The target is the Antitoxin Xre/MbcA/ParS-like toxin-binding domain-containing protein from Gammaproteobacteria.

Target sequence: MNKETKKNFDKVFQAALALCGSEEAANHWLKHPVRGLGNKRPIDMLSTAEDTKAVLNLIGRLEHGVFS

Starting minibinder sequence: SGEDLKKFAEVAKHYLKIMRKIRKTLRLVKKREITKEEADARKEEIKPLIRKLKAMVQKADVERKIKNIMDGMYVGALVAFYELQQNAERKLN

Structure prediction before any mutation:
Amino acid sequence: MNKETKKNFDKVFQAALALCGSEEAANHWLKHPVRGLGNKRPIDMLSTAEDTKAVLNLIGRLEHGVFS
Amino acid sequence: SGEDLKKFAEVAKHYLKIMRKIRKTLRLVKKREITKEEADARKEEIKPLIRKLKAMVQKADVERKIKNIMDGMYVGALVAFYELQQNAERKLN
């Protein structure tokens, strides 16, 4: 994993951890296809800034729709 | 423990209630058998149930493996509700 992808993973993992409440749940979510991401796994979308942004935006929308 | 299982059953019951409401509403949205106004009302009914689910999971003092399953239920409810929102936007607007 290159340095940029590791940086992107760290950002996304912290967001997923906050969303999911535990490391195991966060890892499970990251490793499974998500319909809001074109059925791609979030862990496979961390090599570009565009894909990383899409994952972070989805995480934000998941709670925003319930808590706004 | 028996106390942990009781707490899990309460969370699971509430989770299943949420999922039934989401799935029923989603089915009506996909068939266009519900108005935008009625779908909006159902979404507003579901939001506080999901907020309650989060609170129940956060305060549950249970074995870690059981807590992880509960966390999965909360995330599952969020994902299902997001799907409902997306389908309602596409089908009813």
């Amino acid at each position: 994993m290159n340095k940029e992808t590791k940086k992107n993973f760290d950002k996304v993992f912290q967001a997923a951890l906050a969303l999911c409440g535990s490391e195991e749940a966060a890892n499970h979510w990251l490793k499974h296809p998500v319909r809001g991401l074109g059925n791609k796994r979030p862990i496979d979308m961390l090599s570009t800034a565009e894909d990383t942004k899409a994952v972070l935006n989805l995480i934000g929308r998941l709670e925003h729709g319930v808590f706004s | 423990s028996g106390e942990d299982l009781k707490k899990f059953a309460e969370v699971a019951k509430h989770y299943l209630k949420i999922m039934r409401k989401i799935r029923k509403t989603l089915r009506l949205v996909k068939k266009r058998e519900i108005t935008k106004e009625e779908a909006d009302a159902r979404k507003e009914e579901i939001k506080p149930l999901i907020r309650k689910l989060k609170a129940m999971v956060q305060k549950a003092d249970v074995e870690r493996k059981i807590k992880n399953i509960m966390d999965g239920m909360y995330v599952g409810a969020l994902v299902a509700f997001y799907e409902l929102q997306q389908n309602a936007e596409r089908k009813l607007n």

Every structure and every effect on binding described here comes from computation, not experiment.

Problem: Is binding to the target preserved in the binder's K54A variant?

Solution: No, predicted binding is reduced. K54, on the binder's second helix, forms a salt bridge with target E63 and packs against target F67. The variant cannot be placed reliably on the target, probably because alanine lacks lysine's charge and reach. The parent sequence, meaning the best so far, stays.

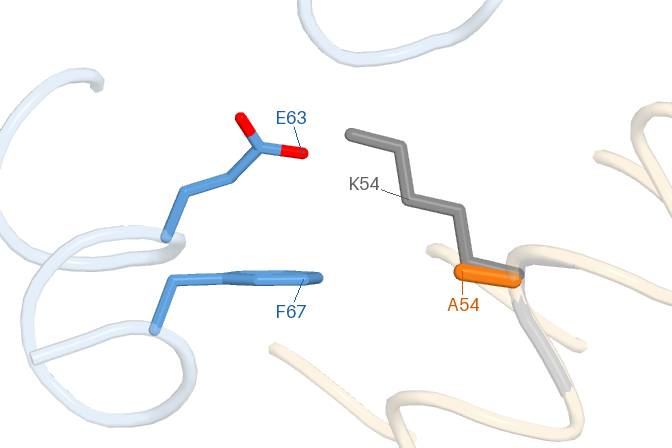
K54A, laid onto the earlier design's pose near target E63 and F67, with the old side chain gray, the new one orange and target residues blue. These views use one predicted model apiece and draw its polar contacts as dashes; a bond that most other predictions lack is treated as absent in the text.

Problem: True or false: K47I would boost the binder's affinity for the target.

Solution: False; predicted affinity falls sharply. K47, on the second helix, only grazes target G65, V66 and S68, and the isoleucine variant has no dependable pose. Such faint contacts do not explain the loss. K47 stays.

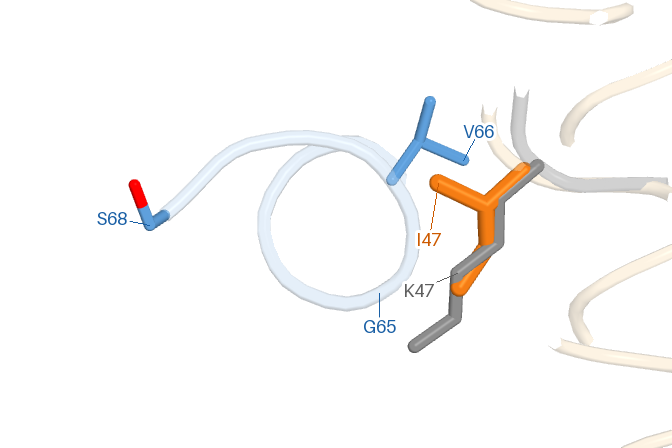
K47I beside target G65, V66 and S68.

Problem: Does R64Q+L78Y+Q85K confer improved recognition of the target?

Solution: No, predicted recognition is far worse, and the binding geometry becomes uncertain. On the binder's third helix, R64 brushes target E24, Q85 brushes target G65, and L78 packs against target L19 and V66. A bulky tyrosine may crowd that hydrophobic site, but no substitution is tested alone. All are discarded.

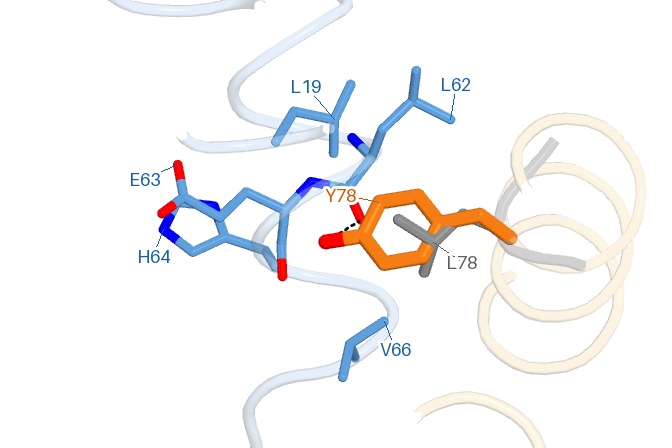
L78Y among target L19, L62, E63 and V66.

Problem: Does K54R+D71L+L78Y improve complementarity at the interface with the target?

Solution: No, modelled binding worsens greatly, with no convincing pose. Arginine keeps the charge that pairs with target E63, but leucine cannot make the hydrogen bond from D71, on the third helix, to target S22. L78Y recurs, which makes it a suspect without proving it responsible. The parent sequence stands.

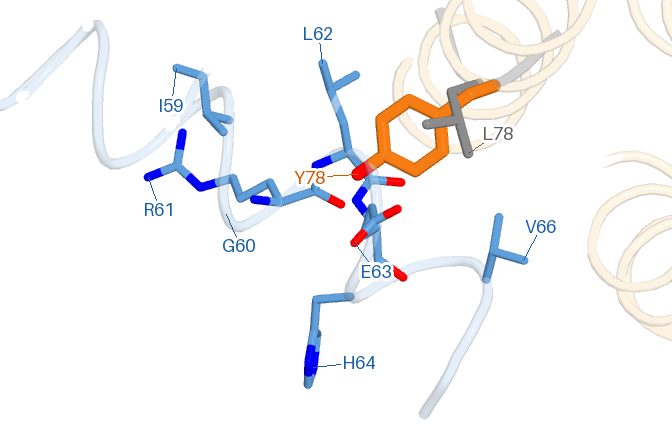
L78Y, laid onto the earlier design's pose near target L62, E63 and V66.

Problem: Predict the outcome of Q85H on complex formation with the target.

Solution: Complex formation is predicted to be strongly disfavoured. Q85 makes only glancing contact with target G65, yet histidine leaves the binder's placement unresolved. The contacts offer no clear reason, and Q85 is kept.

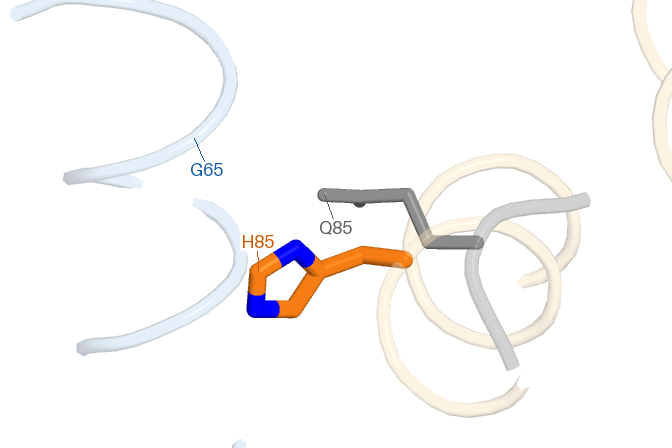
Q85H next to target G65.

Problem: Explain how Y74F changes binding to the target.

Solution: It erodes predicted binding. Y74, on the third helix, hydrogen-bonds to target E63. Phenylalanine keeps the ring but drops the hydroxyl, and no reliable pose emerges, suggesting that the hydroxyl helps position this parent sequence. Y74 stays.

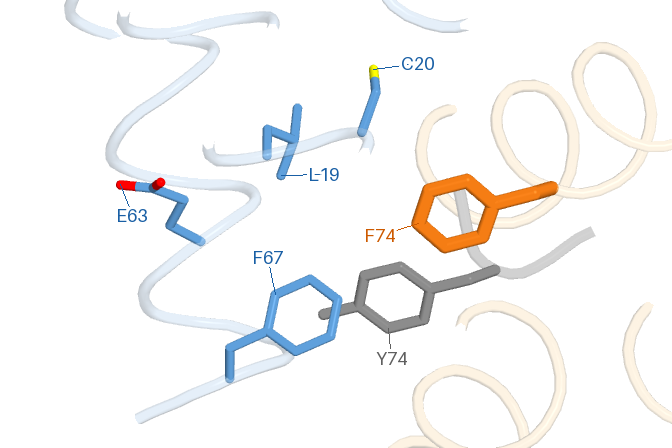
Y74F near target L19, C20, E63 and F67.

Problem: Is binding to the target preserved in the M19I+Q58K+L78A variant?

Solution: No, predicted binding is greatly reduced, and the pose is uncertain. Binder M19 and Q58, on the first and second helices, have no consistent target contact. Shrinking L78 could leave a gap against target L19 and V66, although the other substitutions may contribute. None is kept.

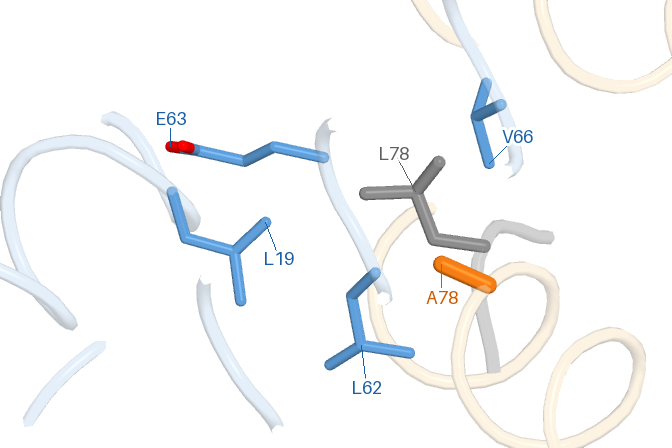
L78A facing target L19, L62, E63 and V66.

Problem: True or false: D71T would boost the binder's affinity for the target.

Solution: True, predicted affinity rises substantially. Aspartate's hydrogen bond to target S22 gives way to threonine packing against target C20 and A25. Nearby, binder V75 shifts from target C20 to L19, binder L78 leaves L19, and binder V79 gains contact with target L62. Threonine's methyl group plausibly suits this small nonpolar patch and lets the helix settle differently. The variant becomes the parent sequence.

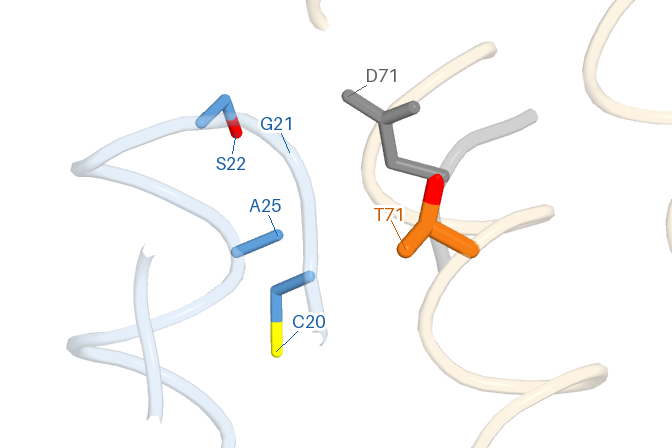
D71T beside target C20, G21, S22 and A25.

Problem: Does L78Q confer improved recognition of the target?

Solution: No, predicted recognition worsens markedly. L78 now packs against target L62 and E63, and glutamine yields no trustworthy pose. This lone substitution shows that the position itself matters, probably because a polar amide is a poor replacement for leucine's close hydrophobic fit. L78 stays.

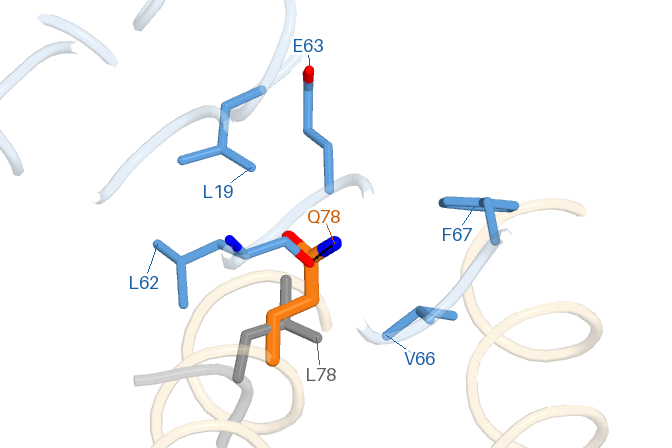
L78Q among target L19, L62, E63 and V66.

Problem: Does F8L+V79E improve complementarity at the interface with the target?

Solution: Yes, modelled binding improves greatly. Binder V79 packs against target V34 and L62; glutamate gives up V34, keeps L62 and hydrogen-bonds to target W29. Binder R64 also gains packing against target E24. Glutamate's carboxylate is a natural partner for the tryptophan NH, but F8L, on the first helix and without steady target contact before or after, could help indirectly. Both enter the parent sequence.

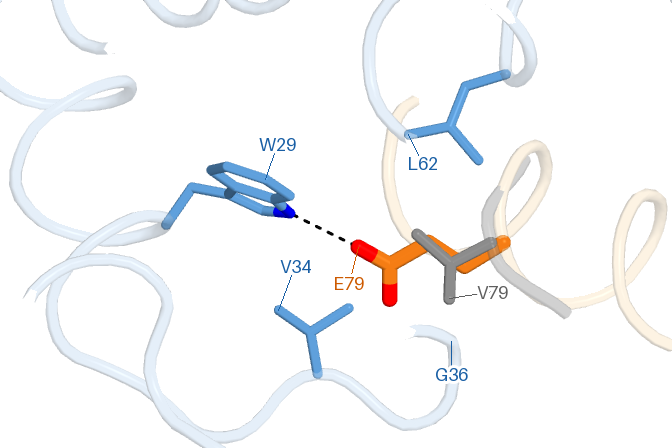
V79E near target W29, V34 and L62.

Problem: Predict the outcome of K54G+R64N+Y82F on complex formation with the target.

Solution: Complex formation is predicted to be disfavoured. G54 loses the hold on target E63 and F67, and N64 gives up arginine's salt bridge to target E24. F82, on the third helix, still packs against target L58 and R61 but loses L62. Binder Y74 also loses its bond to E63, while binder N68 gains packing against E24. The lost charge pairs are a plausible cause, consistent with K54A. The parent sequence stays.

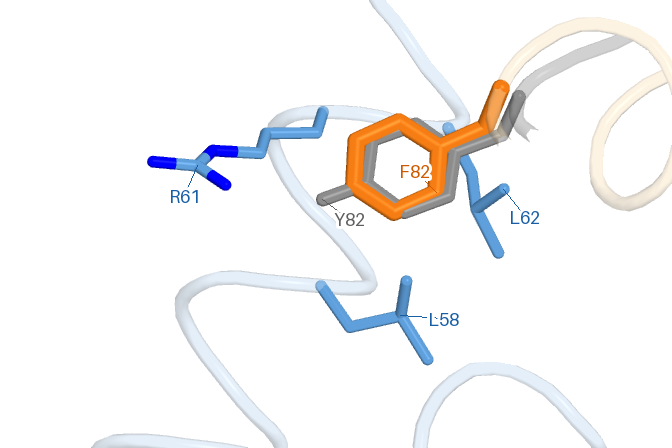
Y82F against target L58, R61 and L62.

Problem: Explain how A80S changes binding to the target.

Solution: It leaves predicted binding about as is. A80, on the third helix, has no lasting target contact. Serine adds a hydrogen bond to target R35, while binder R64 stops packing against target E24. The new bond may do little more than replace one to water. A80 is kept.

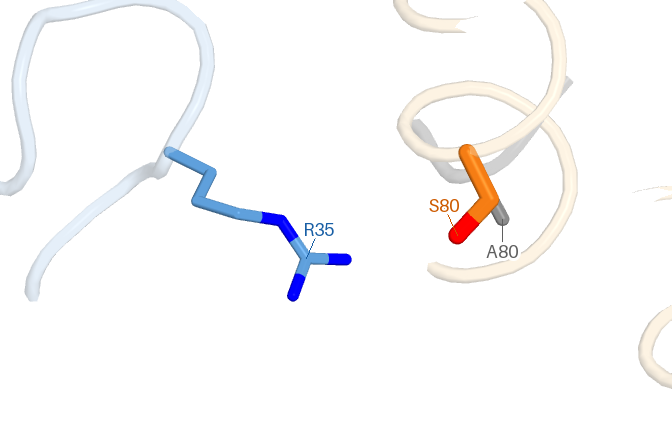
A80S beside target R35.

Problem: Is binding to the target preserved in the T71E+E83M variant?

Solution: Yes, predicted binding is essentially preserved. E71 keeps packing against target A25, loses C20 and hydrogen-bonds to S22. M83, on the third helix, packs against target R35 in place of a salt bridge. Binder R64 trades its salt bridge with target E24 for a hydrogen bond to S22, and binder V75 regains target C20. Binder N68 and Y74 lose their bonds to target S22 and E63, respectively. Gains and losses seem to cancel, and the parent sequence stands.

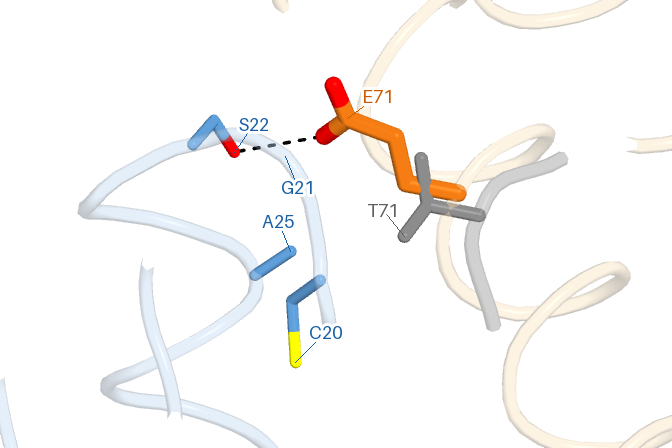
T71E near target C20, G21, S22 and A25.

Problem: True or false: R51K+R64K+Q85R would boost the binder's affinity for the target.

Solution: False; predicted affinity stays about level. K51, on the second helix, still packs against target V66 and F67 but loses arginine's hydrogen bond to the V66 backbone. K64 preserves the salt bridge to target E24. R85 hydrogen-bonds to the target R61 backbone and packs against G65, while binder L78 loses contact with V66. The exchanges appear to balance, and none is adopted.

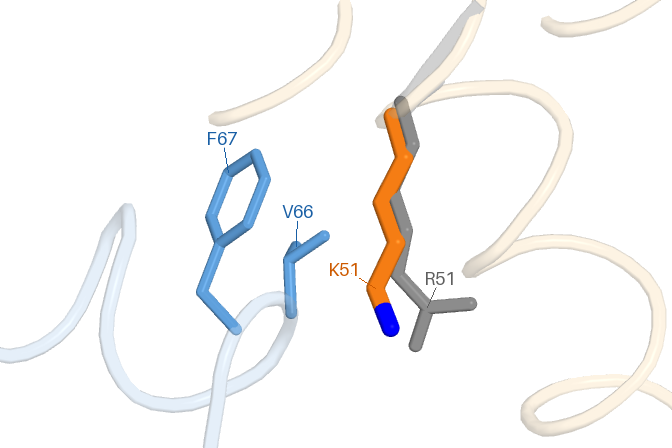
R51K against target V66 and F67.

Problem: Does L16R+D40R+T71R confer improved recognition of the target?

Solution: Yes, predicted recognition improves. Where threonine packs against target C20 and A25, R71 lies along G21, S22 and A25 and hydrogen-bonds to the G21 backbone. Binder V75 picks up C20, and binder R64 loses its packing against target E24. Arginine's reach seems suited to this loop. Binder positions 16 and 40, on the first and second helices, make no steady target contact before or after, but their added positive charge could contribute. All three are carried forward.

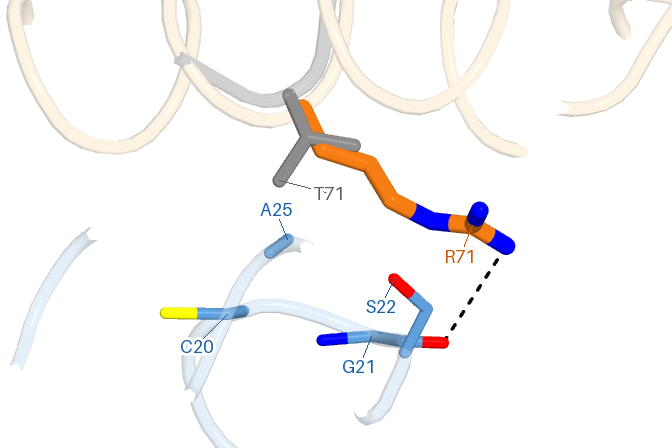
T71R beside target C20, G21, S22 and A25.

Problem: Does R51E+L78M+F81L improve complementarity at the interface with the target?

Solution: No, modelled binding worsens greatly. E51 loses the bond and packing to target V66 and only skims F67. M78 moves from target L62, E63 and V66 to L19 and F67, while L81 keeps phenylalanine's contact with V66. Binder K54 and Y74 lose their polar links to E63. Charge reversal at 51 and repacking at 78 may each unsettle this region. The parent sequence stays.

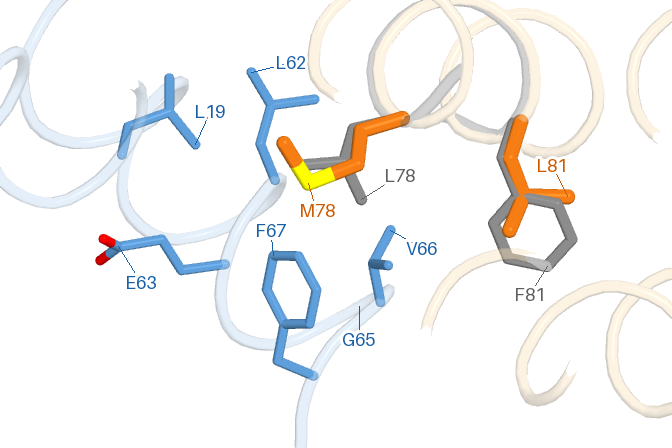
L78M and F81L near target L19, L62, E63, V66 and F67.

The best design overall carries F8L+L16R+D40R+D71R+V79E. It is predicted to bind far better than the starting design, with a confidently modelled interface.

Final sequence: SGEDLKKLAEVAKHYRKIMRKIRKTLRLVKKREITKEEARARKEEIKPLIRKLKAMVQKADVERKIKNIMRGMYVGALEAFYELQQNAERKLN

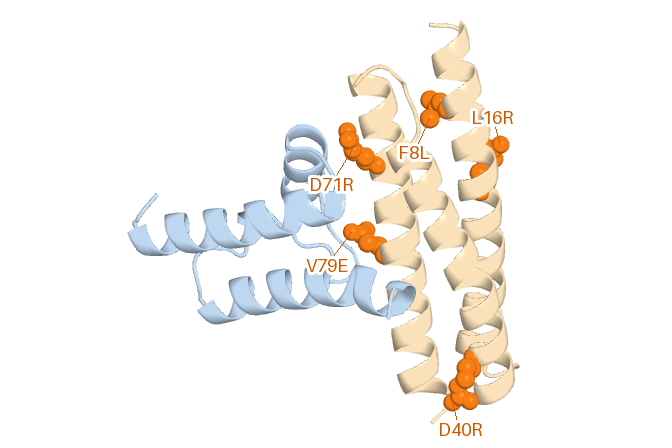
The whole final complex, with the target pale blue, the binder pale orange and side chains that differ from the start as orange spheres.

The predictions favour a binder whose second and third helices cover the target's hydrophobic patch at L19, L62, V66 and F67. Binder L78 sits at its centre, supported by I50, R51, V75, F81 and Y82. Around it, they favour K54 and Y74 directed at target E63, a positive side chain at 64 for target E24, and glutamate at 79 for target W29. Position 71 does well when it packs against target A25, as threonine does, or as arginine does while also reaching the G21 backbone. Binder N68 and E83 add polar contacts to target S22 and R35, though these appear replaceable.

The predictions argue against replacing L78, especially with glutamine, shortening K54, removing the Y74 hydroxyl and, less certainly, making position 51 acidic. They also disfavour K47I and Q85H, even though those positions hardly touch the target.